User: The target is the Cupin 2 conserved barrel domain protein from Archaeoglobaceae.

Target sequence: MKLEAKEWIERGNYRVSKLYEFSKDCFIQLVEIKGKVGDHYHKVQTEVFVIVEGEGKMKIDGEEYEVSCGSVLLCKPGAIHSAEGNMKVLVFKYNYKENDTFWLEK

Starting binder: QLLFFLLSFTLIIRSYVFSNDDPESAVFMEVIVKTIFAKPEDGDEDKVLLTKFINIRIIDANGNELNLKFISRKIITKEEAEEEIAKQ

Predicted structure:
Amino acid sequence: MKLEAKEWIERGNYRVSKLYEFSKDCFIQLVEIKGKVGDHYHKVQTEVFVIVEGEGKMKIDGEEYEVSCGSVLLCKPGAIHSAEGNMKVLVFKYNYKENDTFWLEK
Amino acid sequence: QLLFFLLSFTLIIRSYVFSNDDPESAVFMEVIVKTIFAKPEDGDEDKVLLTKFINIRIIDANGNELNLKFISRKIITKEEAEEEIAKQ
């Protein structure tokens, strides 16, 4: 099965496309980042990030990570995180819930 | 001078993610990253072809499986290759 990012949601410095849905609370997205994504967190949702192209920086709970193709990071519920760079990120979402994104800085 | 040769590394990350609402429910994720340093076809003595193969396998609680593959190819300098090798 070939998956393609066909429908994009534009968010300024980044855009998001859902690639595959296992269920309403478990799916994967491709995120293209060109710039900064400010601090935010989720109360319920877990995210796993896999950098599939490019490089940048990610901050998770105050720890900064230089990331590039092949980097894998875990973002637990409650973890404040941000990103900056020119990169494509595969995002696994588990325990997804609507209105579960809380921005500290946009 | 450092002679160029084929060099490869494999990173495997496996994780189970559990639901707080259903502790018997889990999603399995496996990420395999293969990093290959090789001589570019053009024969440039100062360059290294860096290839990364990323294989991602996800199995949800119902046994549904997804496999994703990504390939990144980049020509880098010998100095950049040495830095990348040091990270492995």

Every structure here, like every gain, loss or tie in binding, is computed rather than measured.

How does changing the binder's I to M at position 54 affect affinity?

Reply: Predicted affinity decreases. Both side chains reach from strand 3 to target V52, C69 and G70, so the contacts alone don't explain the loss. The starting binder remains the parent.

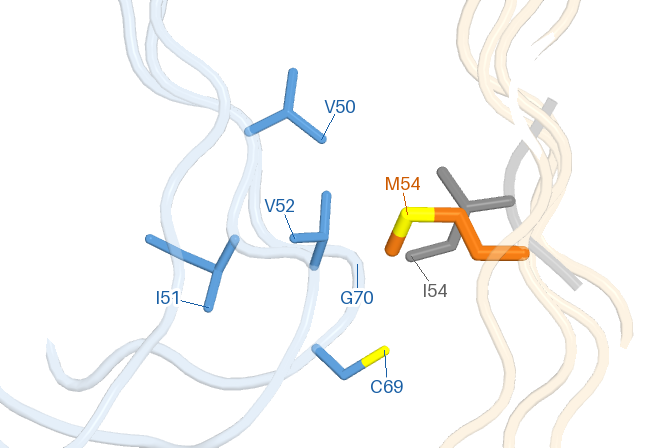
I to M at position 54, with the old side chain gray, the new one orange and target residues, including V52, C69 and G70, blue. Only one of the repeated predictions is pictured each time, with dashes for its possible hydrogen bonds; some don't hold up in repeat predictions, and the text doesn't count them.

User: Would I to M at position 58 with L to Y at position 68 strengthen the grip?

Reply: No, the modelled grip weakens. On strand 3, M58 keeps target F22 and F92 and gains I28, which binder L66 loses. On strand 4, Y68 keeps target L90 but trades L3 for L19. The rearranged packing may fit less well.

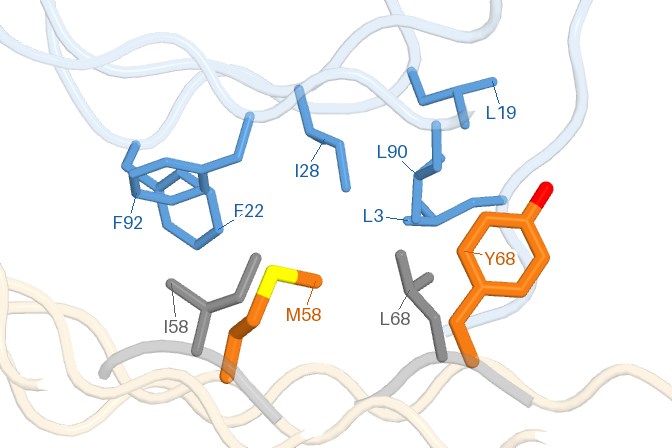
I to M at position 58 and L to Y at position 68, near target L3, L19, F22 and I28.

User: If I introduce I to N at position 58 and L to A at position 66, does binding go down?

Reply: Yes, it is predicted to drop. N58 still meets target F22 and F92, but sets a polar amide against their rings. On strand 4, A66 keeps target Y20 and F22 while losing L3 and I28. Reduced hydrophobic packing probably outweighs a new backbone hydrogen bond from binder N20 to target N95.

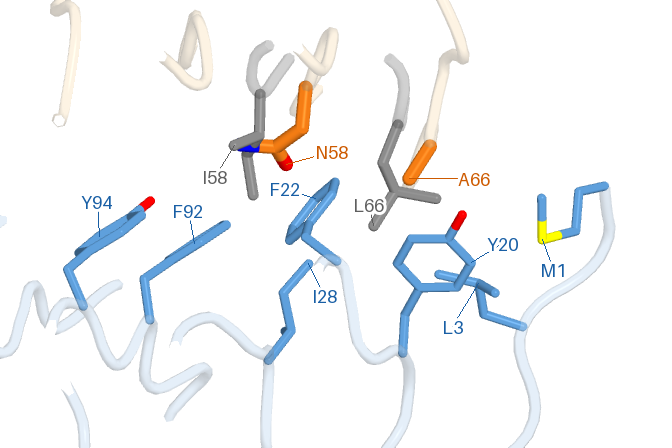
I to N at position 58 and L to A at position 66, near target L3, F22, I28 and F92.

User: Do I to H at position 13 and F to D at position 18 leave the target more firmly bound?

Reply: No, about as firmly, by prediction. On strand 1, H13 rests against target V72 as isoleucine does, and loop position 18 only grazes target Y94 either way. The parent stays.

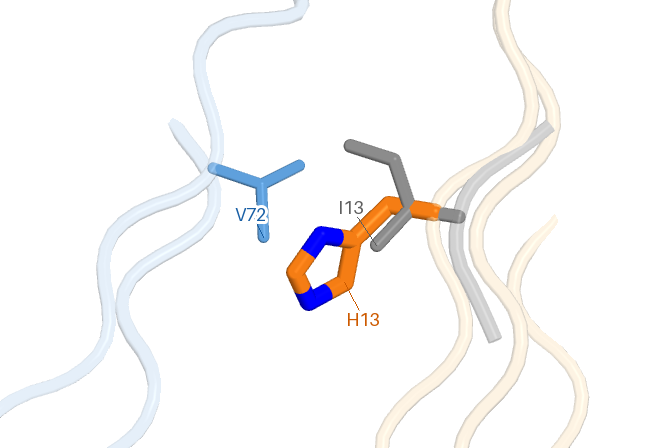
I to H at position 13, beside target V72.

User: How does the mutant with V to R at position 31 and I to T at position 56 rank against the parent?

Reply: Far below it in predicted binding. In the parent's central strands, V31 covers target V50 and V72, and I56 covers target V50 and L90. The mutant cannot be placed reliably, but charge and polarity plausibly suit this greasy patch poorly.

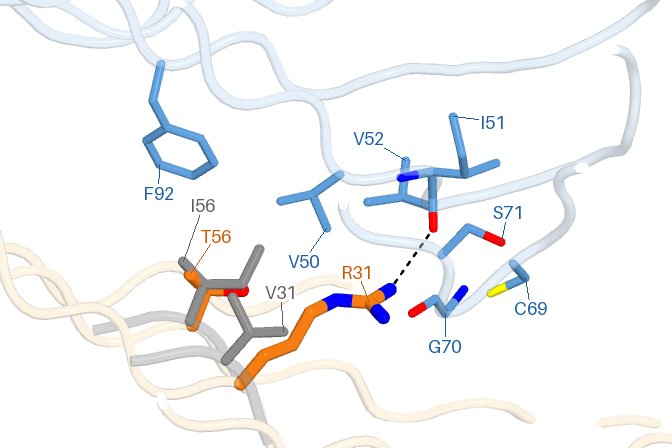
V to R at position 31 and I to T at position 56, near target V50, V52 and F92.

User: What would you expect from V to F at position 17 with I to V at position 54?

Reply: Expect stronger binding. On strand 1, F17 keeps target T46 and Y94 and adds V48 and F92. The shorter V54 loses target V52 and only brushes V50, C69 and G70. The ring's wider reach may help, though neither substitution is tested alone. This mutant becomes the parent.

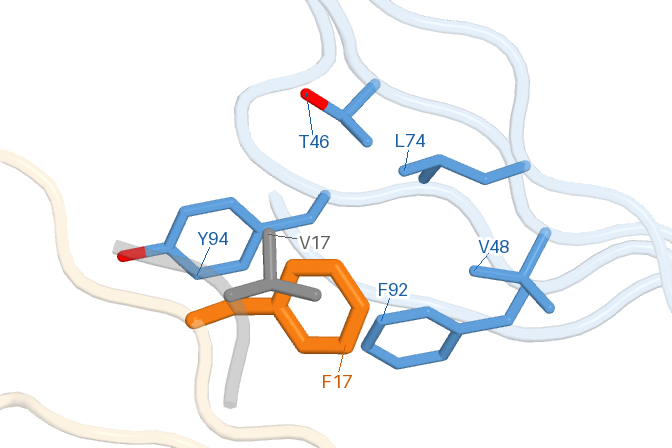
V to F at position 17, among target T46, V48, F92 and Y94.

User: Evaluate N to S at position 64 with K to Q at position 74.

Reply: Computed affinity shows no discernible change, so the parent stays. These strand 4 positions give up only marginal contacts, with target F22 and E55 respectively, while binder K52 gains a hydrogen bond to target S68.

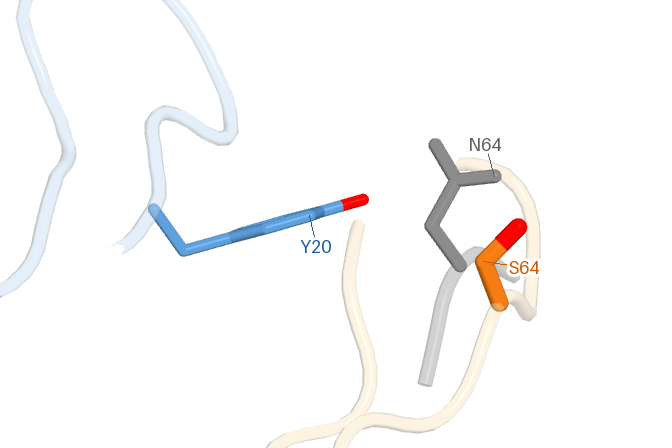
N to S at position 64, near target Y20.

User: Would D to Y at position 60 with L to E at position 66 tighten the grip?

Reply: No, the predicted grip is much weaker. In the parent, D60 lies against target F22, and L66 nestles among target L3, Y20, F22 and I28. No dependable pose emerges for the mutant, though burying glutamate in that cluster would likely be costly.

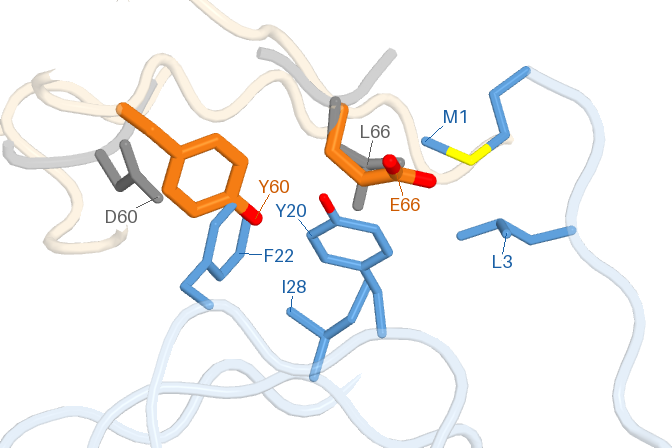
D to Y at position 60 and L to E at position 66, overlaid on the parent's pose near target L3, Y20, F22 and I28.

User: With D to L at position 60 and L to P at position 66, does binding fall?

Reply: Yes, it is predicted to fall steeply. L60 keeps target F22, but P66 loses target L3, Y20 and I28, retaining only F22. Proline also lacks a backbone NH and may disturb strand 4.

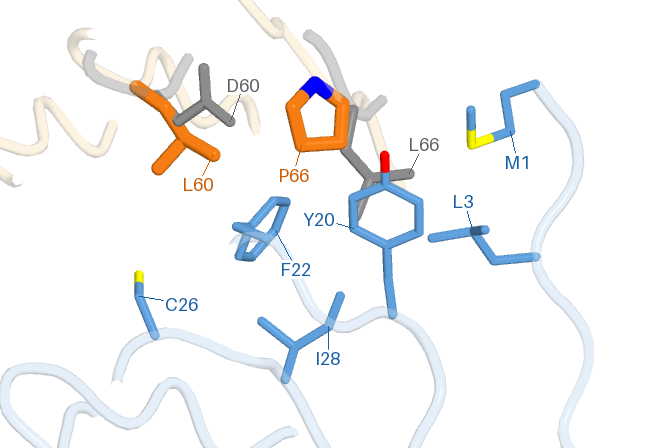
D to L at position 60 and L to P at position 66, near target L3, Y20, F22 and I28.

User: I'm curious whether V to R at position 27 with L to F at position 66 holds the target more firmly.

Reply: No, far less firmly in the model. On strand 2, V27 sits against target C26, F92 and Y94, whereas R27 merely skims target F22, S23 and C26. F66 gains target M1 but loses F22 and I28. Among other shifts, binder S19 loses its backbone hydrogen bond to target Y94. Either substitution could be responsible.

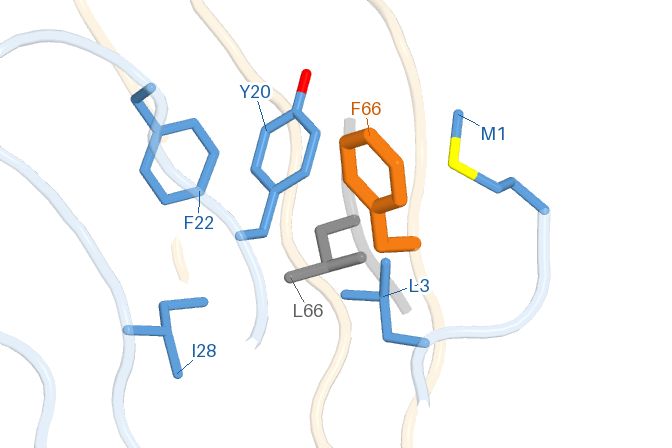
L to F at position 66, near target M1, L3, Y20 and F22.

User: Where does F to Y at position 18 with F to Q at position 70 rank?

Reply: Far below the parent in computed binding. Position 18 loses the backbone hydrogen bond it makes to target Y94 in this parent. On strand 4, Q70 keeps target V52 but loses L90. Binder L68 picks up that leucine, apparently without making up the difference.

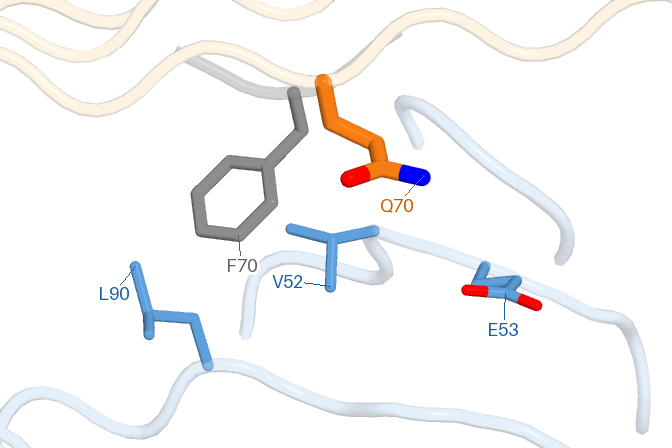
F to Q at position 70, near target V52, E53 and L90.

User: What should I expect from F to R at position 17 and F to H at position 18?

Reply: Expect roughly unchanged binding. Both positions lose their contacts, including those with target Y94, and binder S19 loses its hydrogen bond there. However, binder F9 and L11 gain target V72 and V48 respectively, and binder I13 moves from target V72 to F92. This shifted fit may compensate. The parent stays.

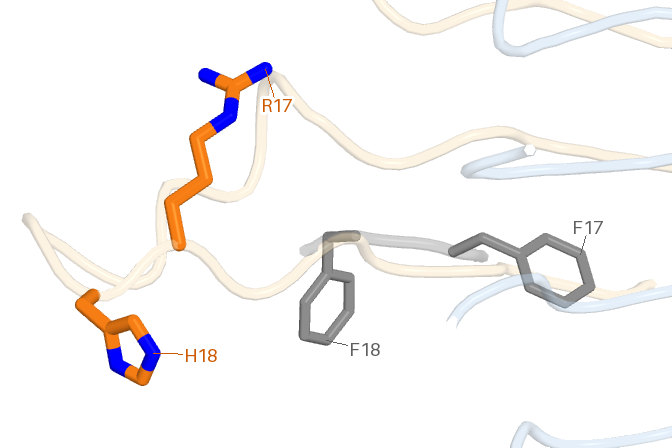
F to R at position 17 and F to H at position 18, with the parent overlaid on the mutant's pose.

User: What does K to R at position 52 do to affinity?

Reply: Predicted affinity is about the same, so lysine stays. Both long, positive residues on strand 3 lean on target C69 and hydrogen-bond to its backbone.

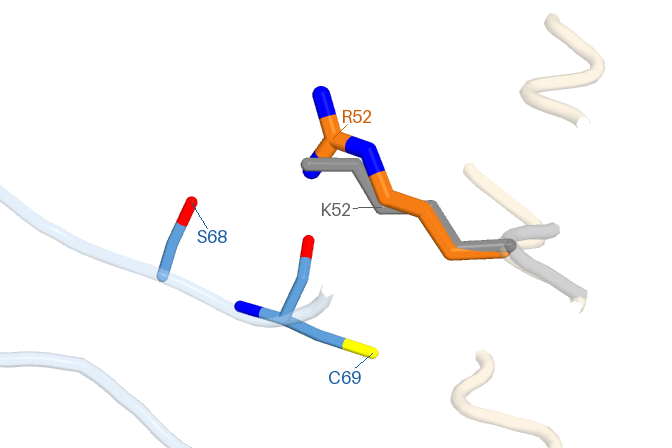
K to R at position 52, beside target S68 and C69.

User: Would D to N at position 21 with S to G at position 72 strengthen binding?

Reply: Yes, modelled binding strengthens, and this mutant becomes the parent. The contacts don't explain why. Loop position 21 has no lasting contact either way, G72 on strand 4 touches target C69 less than serine does, and binder K52 loses its hydrogen bond to that cysteine.

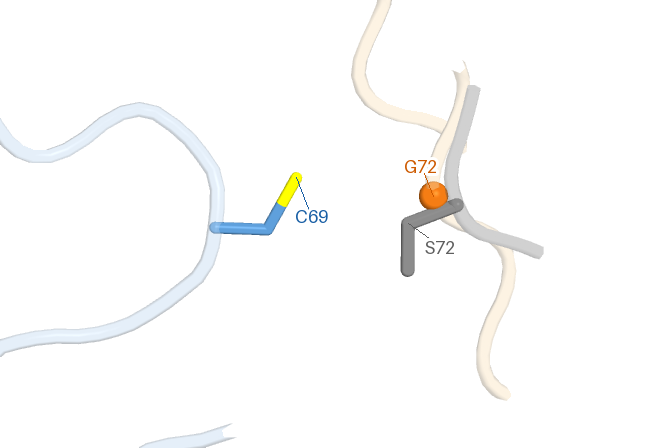
S to G at position 72, beside target C69.

User: So if I introduce S to F at position 15, does binding go down?

Reply: No, predicted binding goes up. Serine here on strand 1 makes no consistent contact, while phenylalanine reaches target V48, V72 and L74, probably covering hydrophobic surface that serine leaves unused. The parent takes on F15.

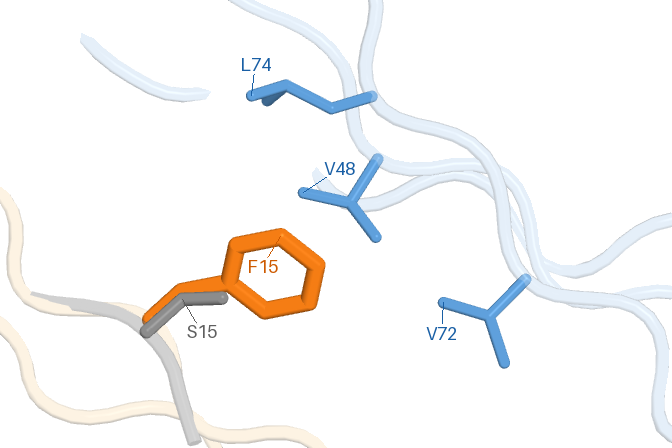
S to F at position 15, near target V48, V72 and L74.

User: Is the target held more firmly with S to H at position 19 and A to P at position 26?

Reply: No, less firmly, by prediction. In the loop, A26 only grazes target Y94, whereas P26 meets target F22, C26 and F92. But H19, though still against target Y94, loses the backbone hydrogen bond to it. Binder S25 also loses its hydrogen bonds there, and binder F17 leaves target V48. These losses seem to outweigh the new packing.

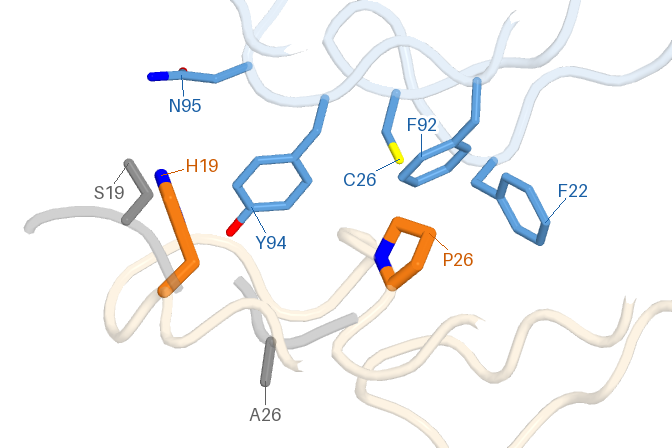
S to H at position 19 and A to P at position 26, near target F22, C26, F92 and Y94.

User: How does V to I at position 54 with F to Y at position 70 rank?

Reply: Level with the parent in predicted binding, so neither is kept. I54 restores packing against target V52, C69 and G70, while Y70 preserves an aromatic ring against target V52 and L90.

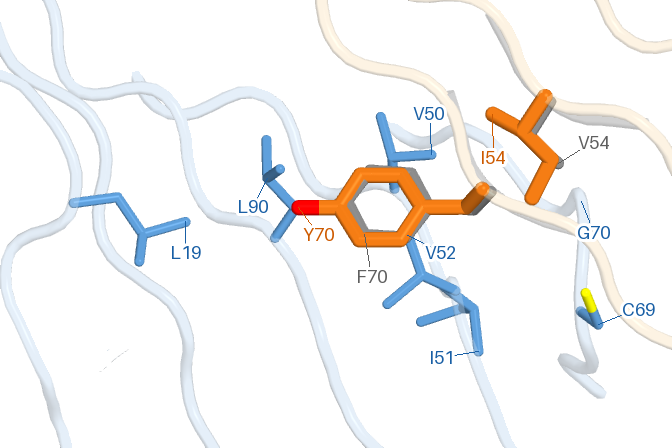
V to I at position 54 and F to Y at position 70, near target V52, C69, G70 and L90.

User: Which design ranks best overall, and what does this target want from a binder?

Reply: The best combines S to F at position 15, V to F at position 17, D to N at position 21, I to V at position 54 and S to G at position 72. It is predicted to bind far better than the start, with a confidently modelled interface.

Its sequence: QLLFFLLSFTLIIRFYFFSNNDPESAVFMEVIVKTIFAKPEDGDEDKVLLTKFVNIRIIDANGNELNLKFIGRKIITKEEAEEEIAKQ

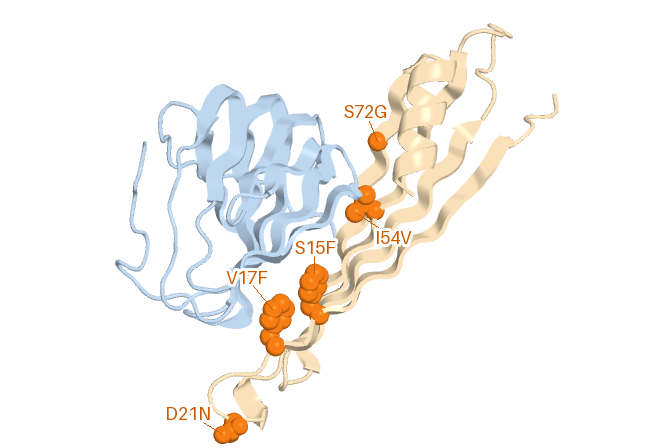
The final complex, with the target pale blue, the binder pale orange and side chains that differ from the start as orange spheres.

The predictions favor a hydrophobic sheet laid across the target's strands. Phenylalanine at binder position 15, over target V48, V72 and L74, has the clearest support. Binder F17 fits against target V48, F92 and Y94, though a shifted pose manages without it. Nonpolar binder V27, M29, V31, I56 and I58 cover the center around target V50 and F92. Leucine suits position 66, among target L3, Y20, F22 and I28, and an aromatic ring suits position 70, against target V52 and L90. Binder S19 and S25 add hydrogen bonds to target Y94, while positions 13, 52, 64 and 74 tolerate the substitutions tried.

The predictions disfavor methionine at position 54. They also argue against replacing L66, or putting charged or strongly polar side chains at positions 27, 31, 56, 58 and 70, although that evidence comes from paired substitutions.